A binder to this site on a bacterial DUF3253 domain-containing protein faced a mixed chemical problem: helices rich in glutamate and arginine lay beside exposed nonpolar side chains and a loop bearing acidic residues. Covering such a surface strips water from charged groups, which then need new partners. The binder was an antibody Fv. All structures and outcomes below were computed predictions, and none was measured in a laboratory.

Target: MSKASDAAPDVNIQEREIETRMLELLGQRSPGSSICPSDVARSLASEERAWRALMEPVRSTAESLARRGVVRVTQGTSDVDLSQPVKGPVRIRRGADWPE

Starting design: VH: EVQLVESGGGVVQPGGSLRLSCAASGFTISKYLMHWVRQAPGKGLEWVSVILGKSGKTYYADSVKGRFSISRDDSKNSLYLQMNSLRTEDTALYYCAKESPKRIGGFEYQRDGMDVWGQGTTVTVSS VL: QSVLTQPPSASGTPGQRVTISCSGSSSNIGGNYVNWYQQLPGTAPKLLIYSNNKRPSGVPDRFSGSKSGTSASLAISGLQSEDEADYYCAAFDRSSFIVFGGGTKLTVL

In silico complex, binder last:
Amino acid sequence: MSKASDAAPDVNIQEREIETRMLELLGQRSPGSSICPSDVARSLASEERAWRALMEPVRSTAESLARRGVVRVTQGTSDVDLSQPVKGPVRIRRGADWPE
Amino acid sequence: EVQLVESGGGVVQPGGSLRLSCAASGFTISKYLMHWVRQAPGKGLEWVSVILGKSGKTYYADSVKGRFSISRDDSKNSLYLQMNSLRTEDTALYYCAKESPKRIGGFEYQRDGMDVWGQGTTVTVSS
Amino acid sequence: QSVLTQPPSASGTPGQRVTISCSGSSSNIGGNYVNWYQQLPGTAPKLLIYSNNKRPSGVPDRFSGSKSGTSASLAISGLQSEDEADYYCAAFDRSSFIVFGGGTKLTVL
Repeated sequence: MSKASDAAPDVNIQEREIETRMLELLGQRSPGSSICPSDVARSLASEERAWRALMEPVRSTAESLARRGVVRVTQGTSDVDLSQPVKGPVRIRRGADWPE
Repeated sequence: EVQLVESGGGVVQPGGSLRLSCAASGFTISKYLMHWVRQAPGKGLEWVSVILGKSGKTYYADSVKGRFSISRDDSKNSLYLQMNSLRTEDTALYYCAKESPKRIGGFEYQRDGMDVWGQGTTVTVSS
Repeated sequence: QSVLTQPPSASGTPGQRVTISCSGSSSNIGGNYVNWYQQLPGTAPKLLIYSNNKRPSGVPDRFSGSKSGTSASLAISGLQSEDEADYYCAAFDRSSFIVFGGGTKLTVL
């Protein structure tokens, strides 16, 4: 029995699905390219309320993957740490430990 | 056969140093996150340190930060833990463990978690 | 004190269903996968559940995992004597890297 007790509105998308989609979208682009978190969210849900509810889970997934070196989260040319307050849009890029 | 074998444990006085080794076979350690995890006698598991695959970036538990150093030698396919300024609370069985990376775009799903563990090597810090 | 909280013990009789809870926070379980490890007496830990609810090859389907909010649960149905072991939850933590629960000693009566 599950419930969305401490999260944004209930969205039935598991962390694994978010991770898979993020890596698919980024892997389909050239190695130097980037995506934004909303690219991932909108690819998983078409309704605005649904994909907006995915934004925080998507950012959490990016943070975890960045700590593991799989992706980088950037603003402009600088890496940013999503475990800290970050203002403004971010980009997700392949990291040094991106699987080949 | 995928295998991890720890060695280098022993008895040491507080303030001393010890270097643990973990020999990997059946896989290339630089492709995976490699961890040290310890277990004090009669106690639970405590994560100690990780080294990332290609980048070699390292992270440490607060309890060991500044005293322990994780490293690897890719030519020997081996992981190491240099332990300095040892304390009695560092007494534990030390395991090395492999963590698989997550799936990338359309490829087979890879498991997360530490899926291969060694047998451990015992470190005793006593005065 | 461990970052993830588990009951220190649990028990059941053969054939029963037992659950082991794991309580964390938004800094760990709330946004990250939960793994479970089984440690039989005198042995190294073994990965039992990954990605919240997936079983590695060789783990019987009577072991199942779930996650809701900042908590996770391991369920063992059809309890057997060989299930007597210590069980640990683990997750990525925003302030650290991997954090473990304190462990639950499961006794089969």

Numbering is sequential along each chain. H: and L: mark the binder's heavy and light chains, and target residues have no prefix. Each trial was compared with the reference, the best design up to that point.

## Trial 1

H:L52I altered a CDR-H2 leucine that packed against R68. Predicted binding was weaker, and the variant could not be placed reliably. Isoleucine branches closer to the backbone, which may have spoiled the fit against the arginine.

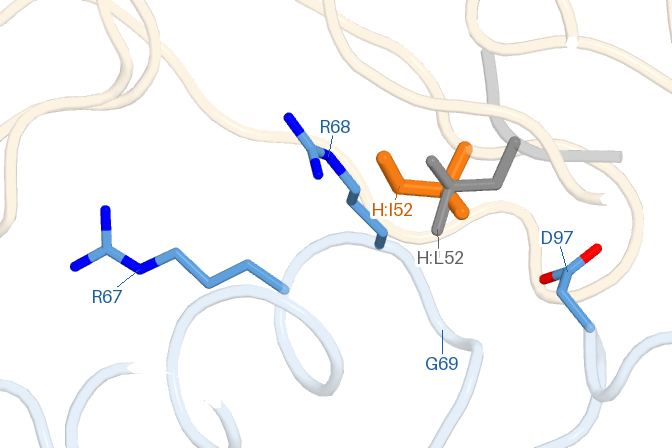
H:L52I near R67, R68, G69 and D97, with the old side chain gray, the new one orange and target residues blue. Here and below, any dashes link polar atoms that lie close in one sampled model; the text follows the consensus of the predictions, so the two can differ.

## Trial 2

H:E99H/L:S96A changed a CDR-H3 glutamate that formed a salt bridge with R68 and a CDR-L3 serine whose backbone hydrogen-bonded to R67. The pair ranked far lower, with no dependable binding geometry. Loss of the negative charge facing R68 was a plausible cause, although the two effects were not separated.

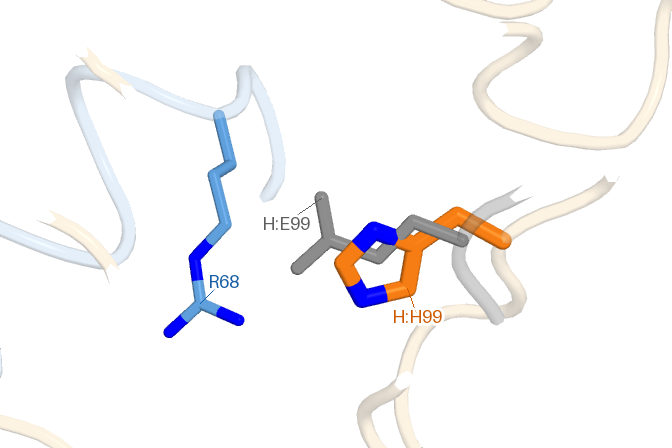
H:E99H beside R68.

## Trial 3

L:S96Q revisited the serine bonded to R67, this time alone. The mutation was predicted to diminish binding greatly, and the complex became uncertain. Glutamine can make the same backbone bond, so the contacts did not explain the loss. Serine may have supported the loop's shape.

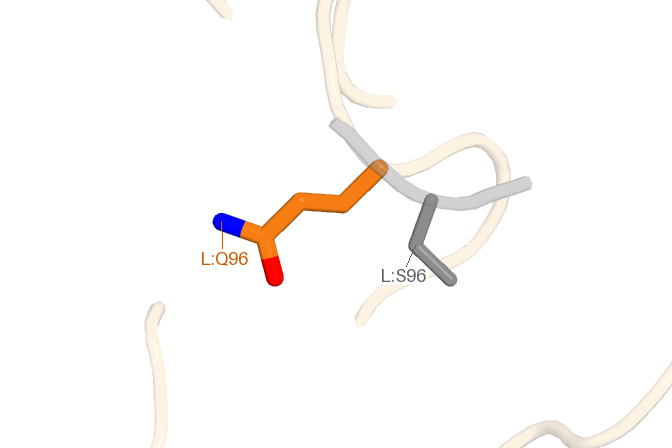
L:S96Q, with no target residue near enough to be drawn.

## Trial 4

H:L33R/L:R94F replaced a CDR-H1 leucine resting on R68 and a CDR-L3 arginine that packed on E63 and S83, formed a salt bridge with E63 and bonded to R67 through its backbone. Predicted binding was much weaker, and no trustworthy arrangement emerged. Either a positive charge beside R68 or the loss of the partner for E63 could have been responsible.

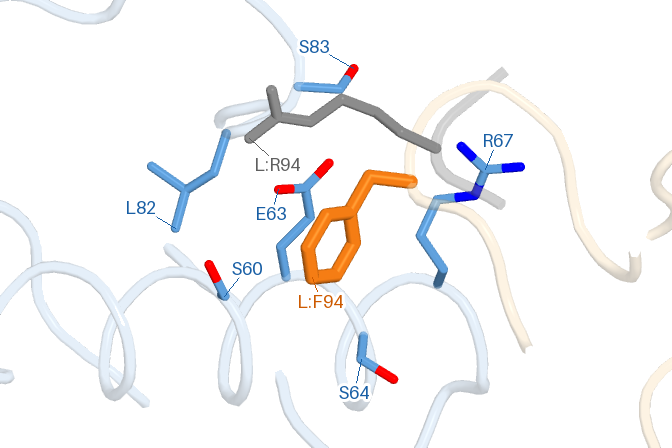
L:R94F among S60, E63, S64, R67, L82 and S83.

## Trial 5

L:G31I/L:R94G combined a change at a CDR-L1 glycine, which grazed E15 and S60, with removal of the arginine side chain paired with E63. This variant ranked far lower and lacked a reliable placement. As in trial 4, the missing salt bridge was a likely contributor, but the accompanying mutation could not be excluded.

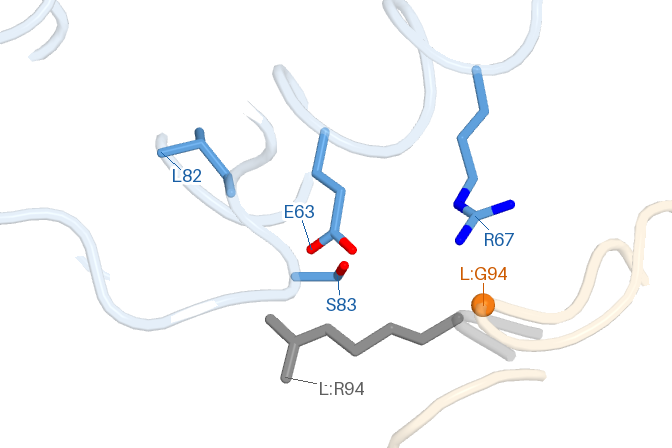
L:R94G near E63, R67, L82 and S83.

## Trial 6

H:K102Y exchanged a CDR-H3 lysine that had only marginal contact with E19. Predicted binding was essentially unchanged, and the mutation was not kept. The tyrosine hydrogen-bonded to E19 and packed on E19, L23, L65 and V70, while H:Y109 gained contact with T20. The cost of accommodating a large ring may have offset these additions.

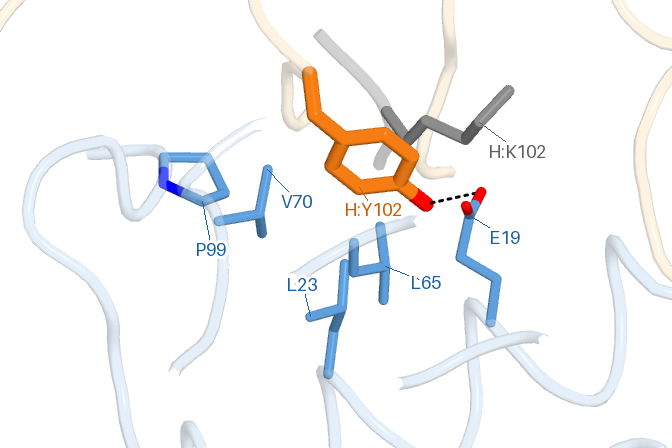
H:K102Y with E19, L23, L65, V70 and P99.

## Trial 7

H:I104L swapped the CDR-H3 isoleucine lying against L23 for its isomer. The variant ranked lower, and its position on the target was unresolved. Size and polarity were preserved, so the branching pattern probably mattered, either for packing or for loop conformation.

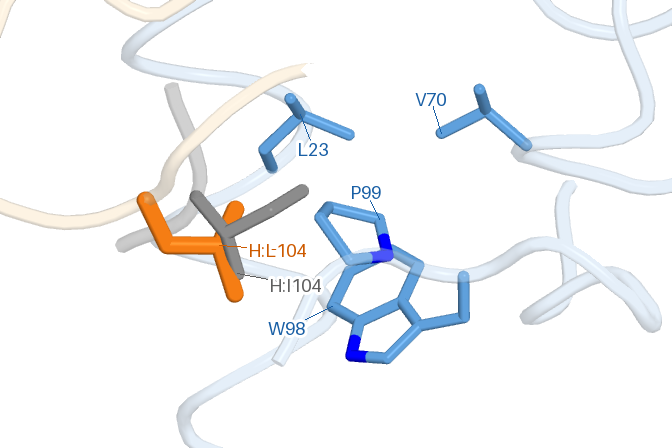
H:I104L near L23, V70, W98 and P99.

## Trial 8

H:G105W put a large aromatic residue in place of a CDR-H3 glycine that scarcely reached E24. It was predicted to diminish binding and yielded no credible complex. The loop may have needed glycine's backbone freedom, or lacked room for the ring.

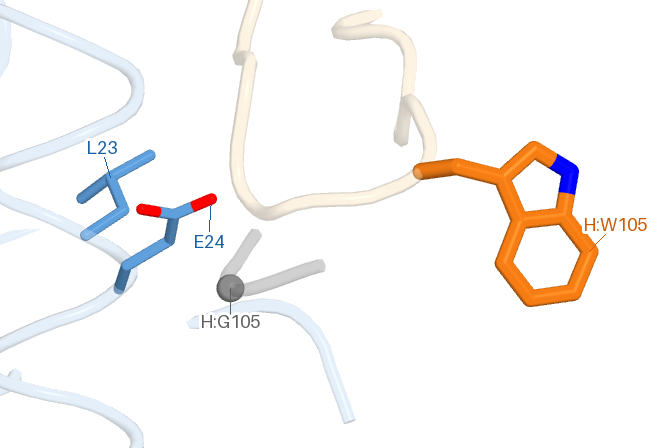
H:G105W near L23 and E24, with the variant overlaid on the earlier design's pose.

## Trial 9

H:L52F/L:F92Y altered the leucine on R68 and a CDR-L3 phenylalanine that packed on S64 and R67. Predicted binding fell sharply, leaving the geometry in doubt. Both mutations added bulk around the target's adjacent arginines, suggesting crowding, though neither was tested alone.

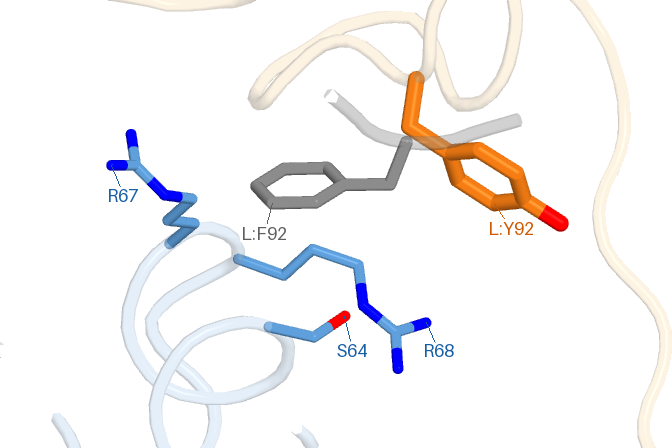
L:F92Y beside S64, R67 and R68.

## Trial 10

H:K102I returned to the lysine at the fringe of E19. Predicted binding was stronger, and this variant became the reference. The isoleucine packed on V70, while H:L33 lost contact with R68. A compact nonpolar side chain probably suited this hydrophobic patch better than lysine. Tyrosine had touched more of the target without benefit, so extent of contact alone was a poor guide.

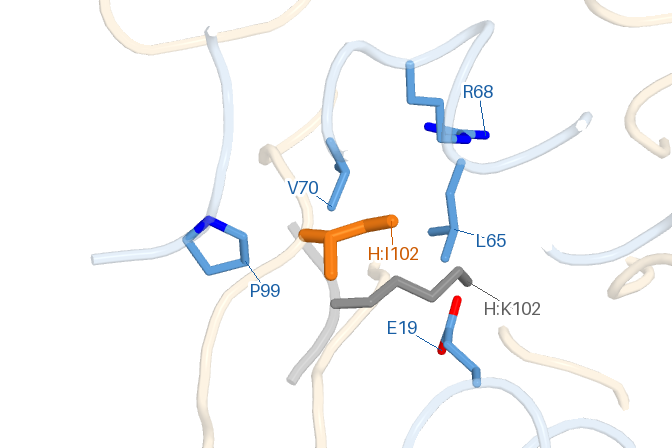
H:K102I among E19, L65, R68, V70 and P99.

## Trial 11

H:K54R/H:I102M changed the new isoleucine on V70 and a CDR-H2 lysine that packed on D97, bonded to it through the backbone and formed a salt bridge with E100. The pair ranked lower. Arginine kept both polar interactions but packed on A96 instead of D97, and methionine left V70 for E19, L65 and P99. Either shift, or methionine's greater flexibility, could have accounted for the decline.

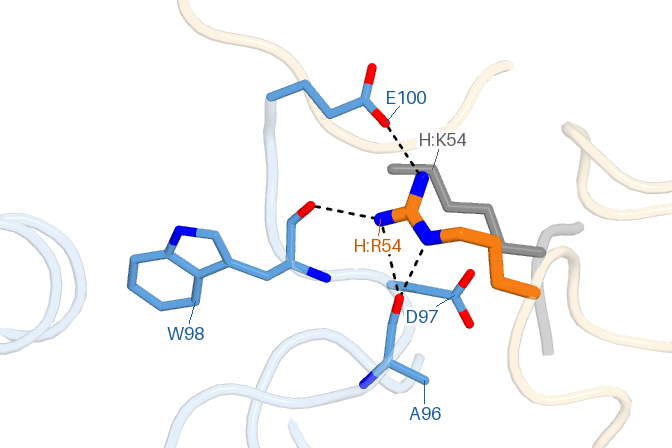
H:K54R near A96, D97, W98 and E100.

## Trial 12

H:S55H/H:E99W replaced a CDR-H2 serine, hydrogen-bonded to D97 by both backbone and side chain, and the glutamate paired with R68. The combination was predicted to diminish binding severely, and no convincing placement was found. Bulky rings had displaced the partners of charged target residues at both positions. The result echoed trial 2 without isolating H:E99.

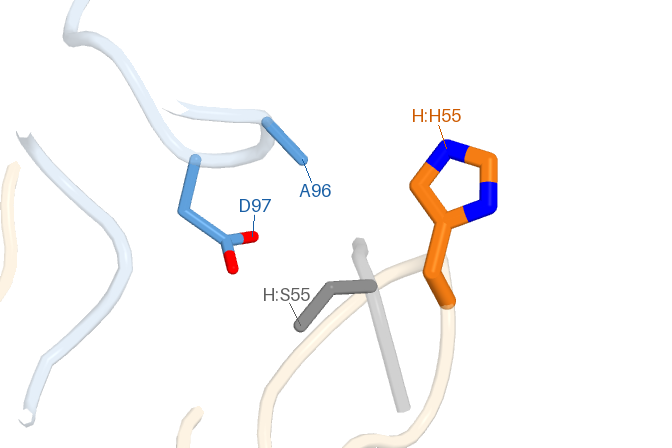
H:S55H near A96 and D97, with the variant overlaid on the earlier design's pose.

## Trial 13

H:Y109I altered a CDR-H3 tyrosine that, in the current reference, packed on T20, L23 and P99. The mutation was predicted to boost binding and was carried forward with H:K102I. Isoleucine retained L23 and P99 and exchanged T20 for V70. H:I104 gained packing on E19 and L23, while L:R94 lost its contact with S83. The smaller side chain may have let the loop settle more closely on the hydrophobic patch.

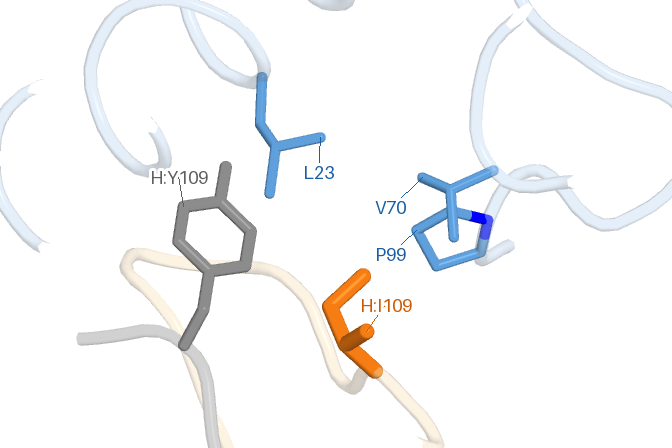
H:Y109I with L23, V70 and P99, with the old binder overlaid on the new pose.

## Trial 14

L:G31L added a side chain at the CDR-L1 glycine, which now only brushed E15. The variant ranked about level with the reference and was not adopted. Leucine packed on S60, but this contact with a small polar residue apparently offered little net gain.

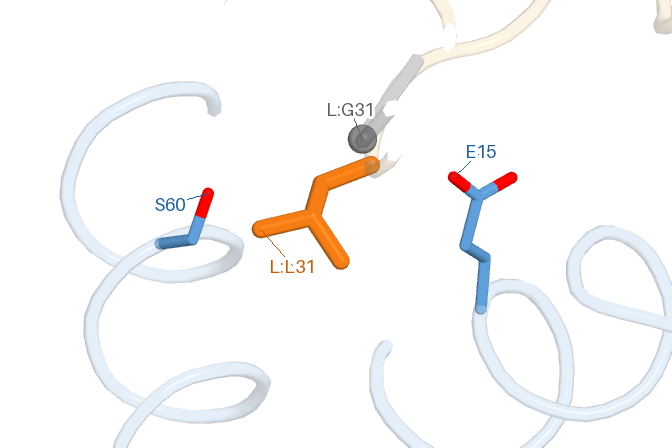
L:G31L near E15 and S60.

## Trial 15

L:G31L/L:N32D paired the same leucine with a change at the neighboring asparagine, which made only glancing contact with E15 and S64. Predicted binding was much stronger, and the pair entered the reference. Aspartate hydrogen-bonded to S64 and packed against it, and leucine reached both S60 and E63. L:R94 regained S83 but lost a hydrogen bond to the L82 backbone.

Since leucine alone had been neutral, the gain pointed to L:N32D, perhaps because a carboxylate accepts a hydroxyl's hydrogen bond more strongly than an amide does. Whether it also required the leucine was not tested.

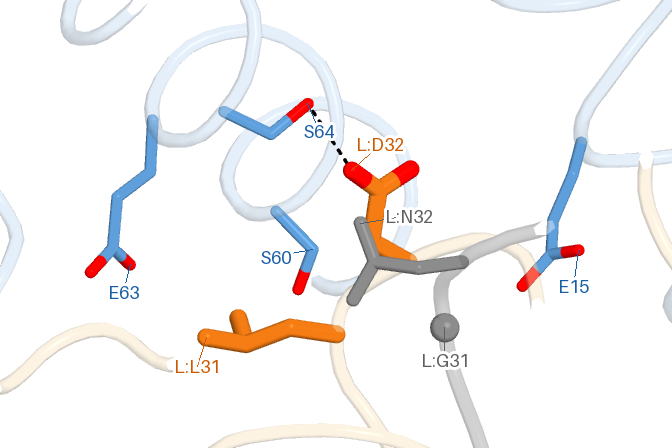
L:G31L/L:N32D with E15, S60, E63 and S64.

## Final design and site preferences

The best design carried H:K102I/H:Y109I/L:G31L/L:N32D. It ranked far higher than the start, and its interface was predicted with confidence.

Final design: VH: EVQLVESGGGVVQPGGSLRLSCAASGFTISKYLMHWVRQAPGKGLEWVSVILGKSGKTYYADSVKGRFSISRDDSKNSLYLQMNSLRTEDTALYYCAKESPIRIGGFEIQRDGMDVWGQGTTVTVSS VL: QSVLTQPPSASGTPGQRVTISCSGSSSNIGLDYVNWYQQLPGTAPKLLIYSNNKRPSGVPDRFSGSKSGTSASLAISGLQSEDEADYYCAAFDRSSFIVFGGGTKLTVL

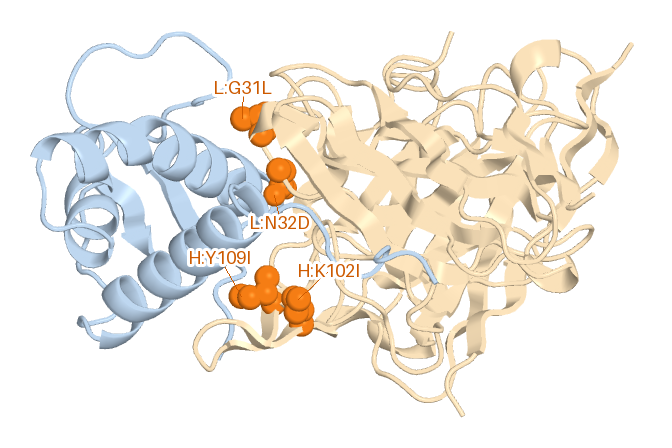
The final complex, with the target pale blue, the binder pale orange and side chains that differ from the start as orange spheres.

The predictions favored a conserved core around R67 and R68. Leucines H:L33 and H:L52 and aromatics H:Y59, L:F92 and L:F97 packed on these arginines, acidic H:E99 paired with R68, and L:S96 offered its backbone to R67. Acidic target residues were met by cations or hydrogen-bond donors: L:R94 at E63, H:K54 and H:S55 at D97 and E100, and L:Y33, L:N52, L:K67 and H:R111 around E15 and E19.

Beyond this core, the predictions favored isoleucine at H:102, H:104 and H:109, near the patch of L23, V70 and P99, although H:I102 had no clear contact of its own in the final model. They also favored aspartate at L:32 facing S64, accompanied by leucine at L:31. They disfavored variants that removed the salt bridge to R68 or E63, enlarged H:G105 or L:S96, or exchanged leucine and isoleucine at H:52 or H:104.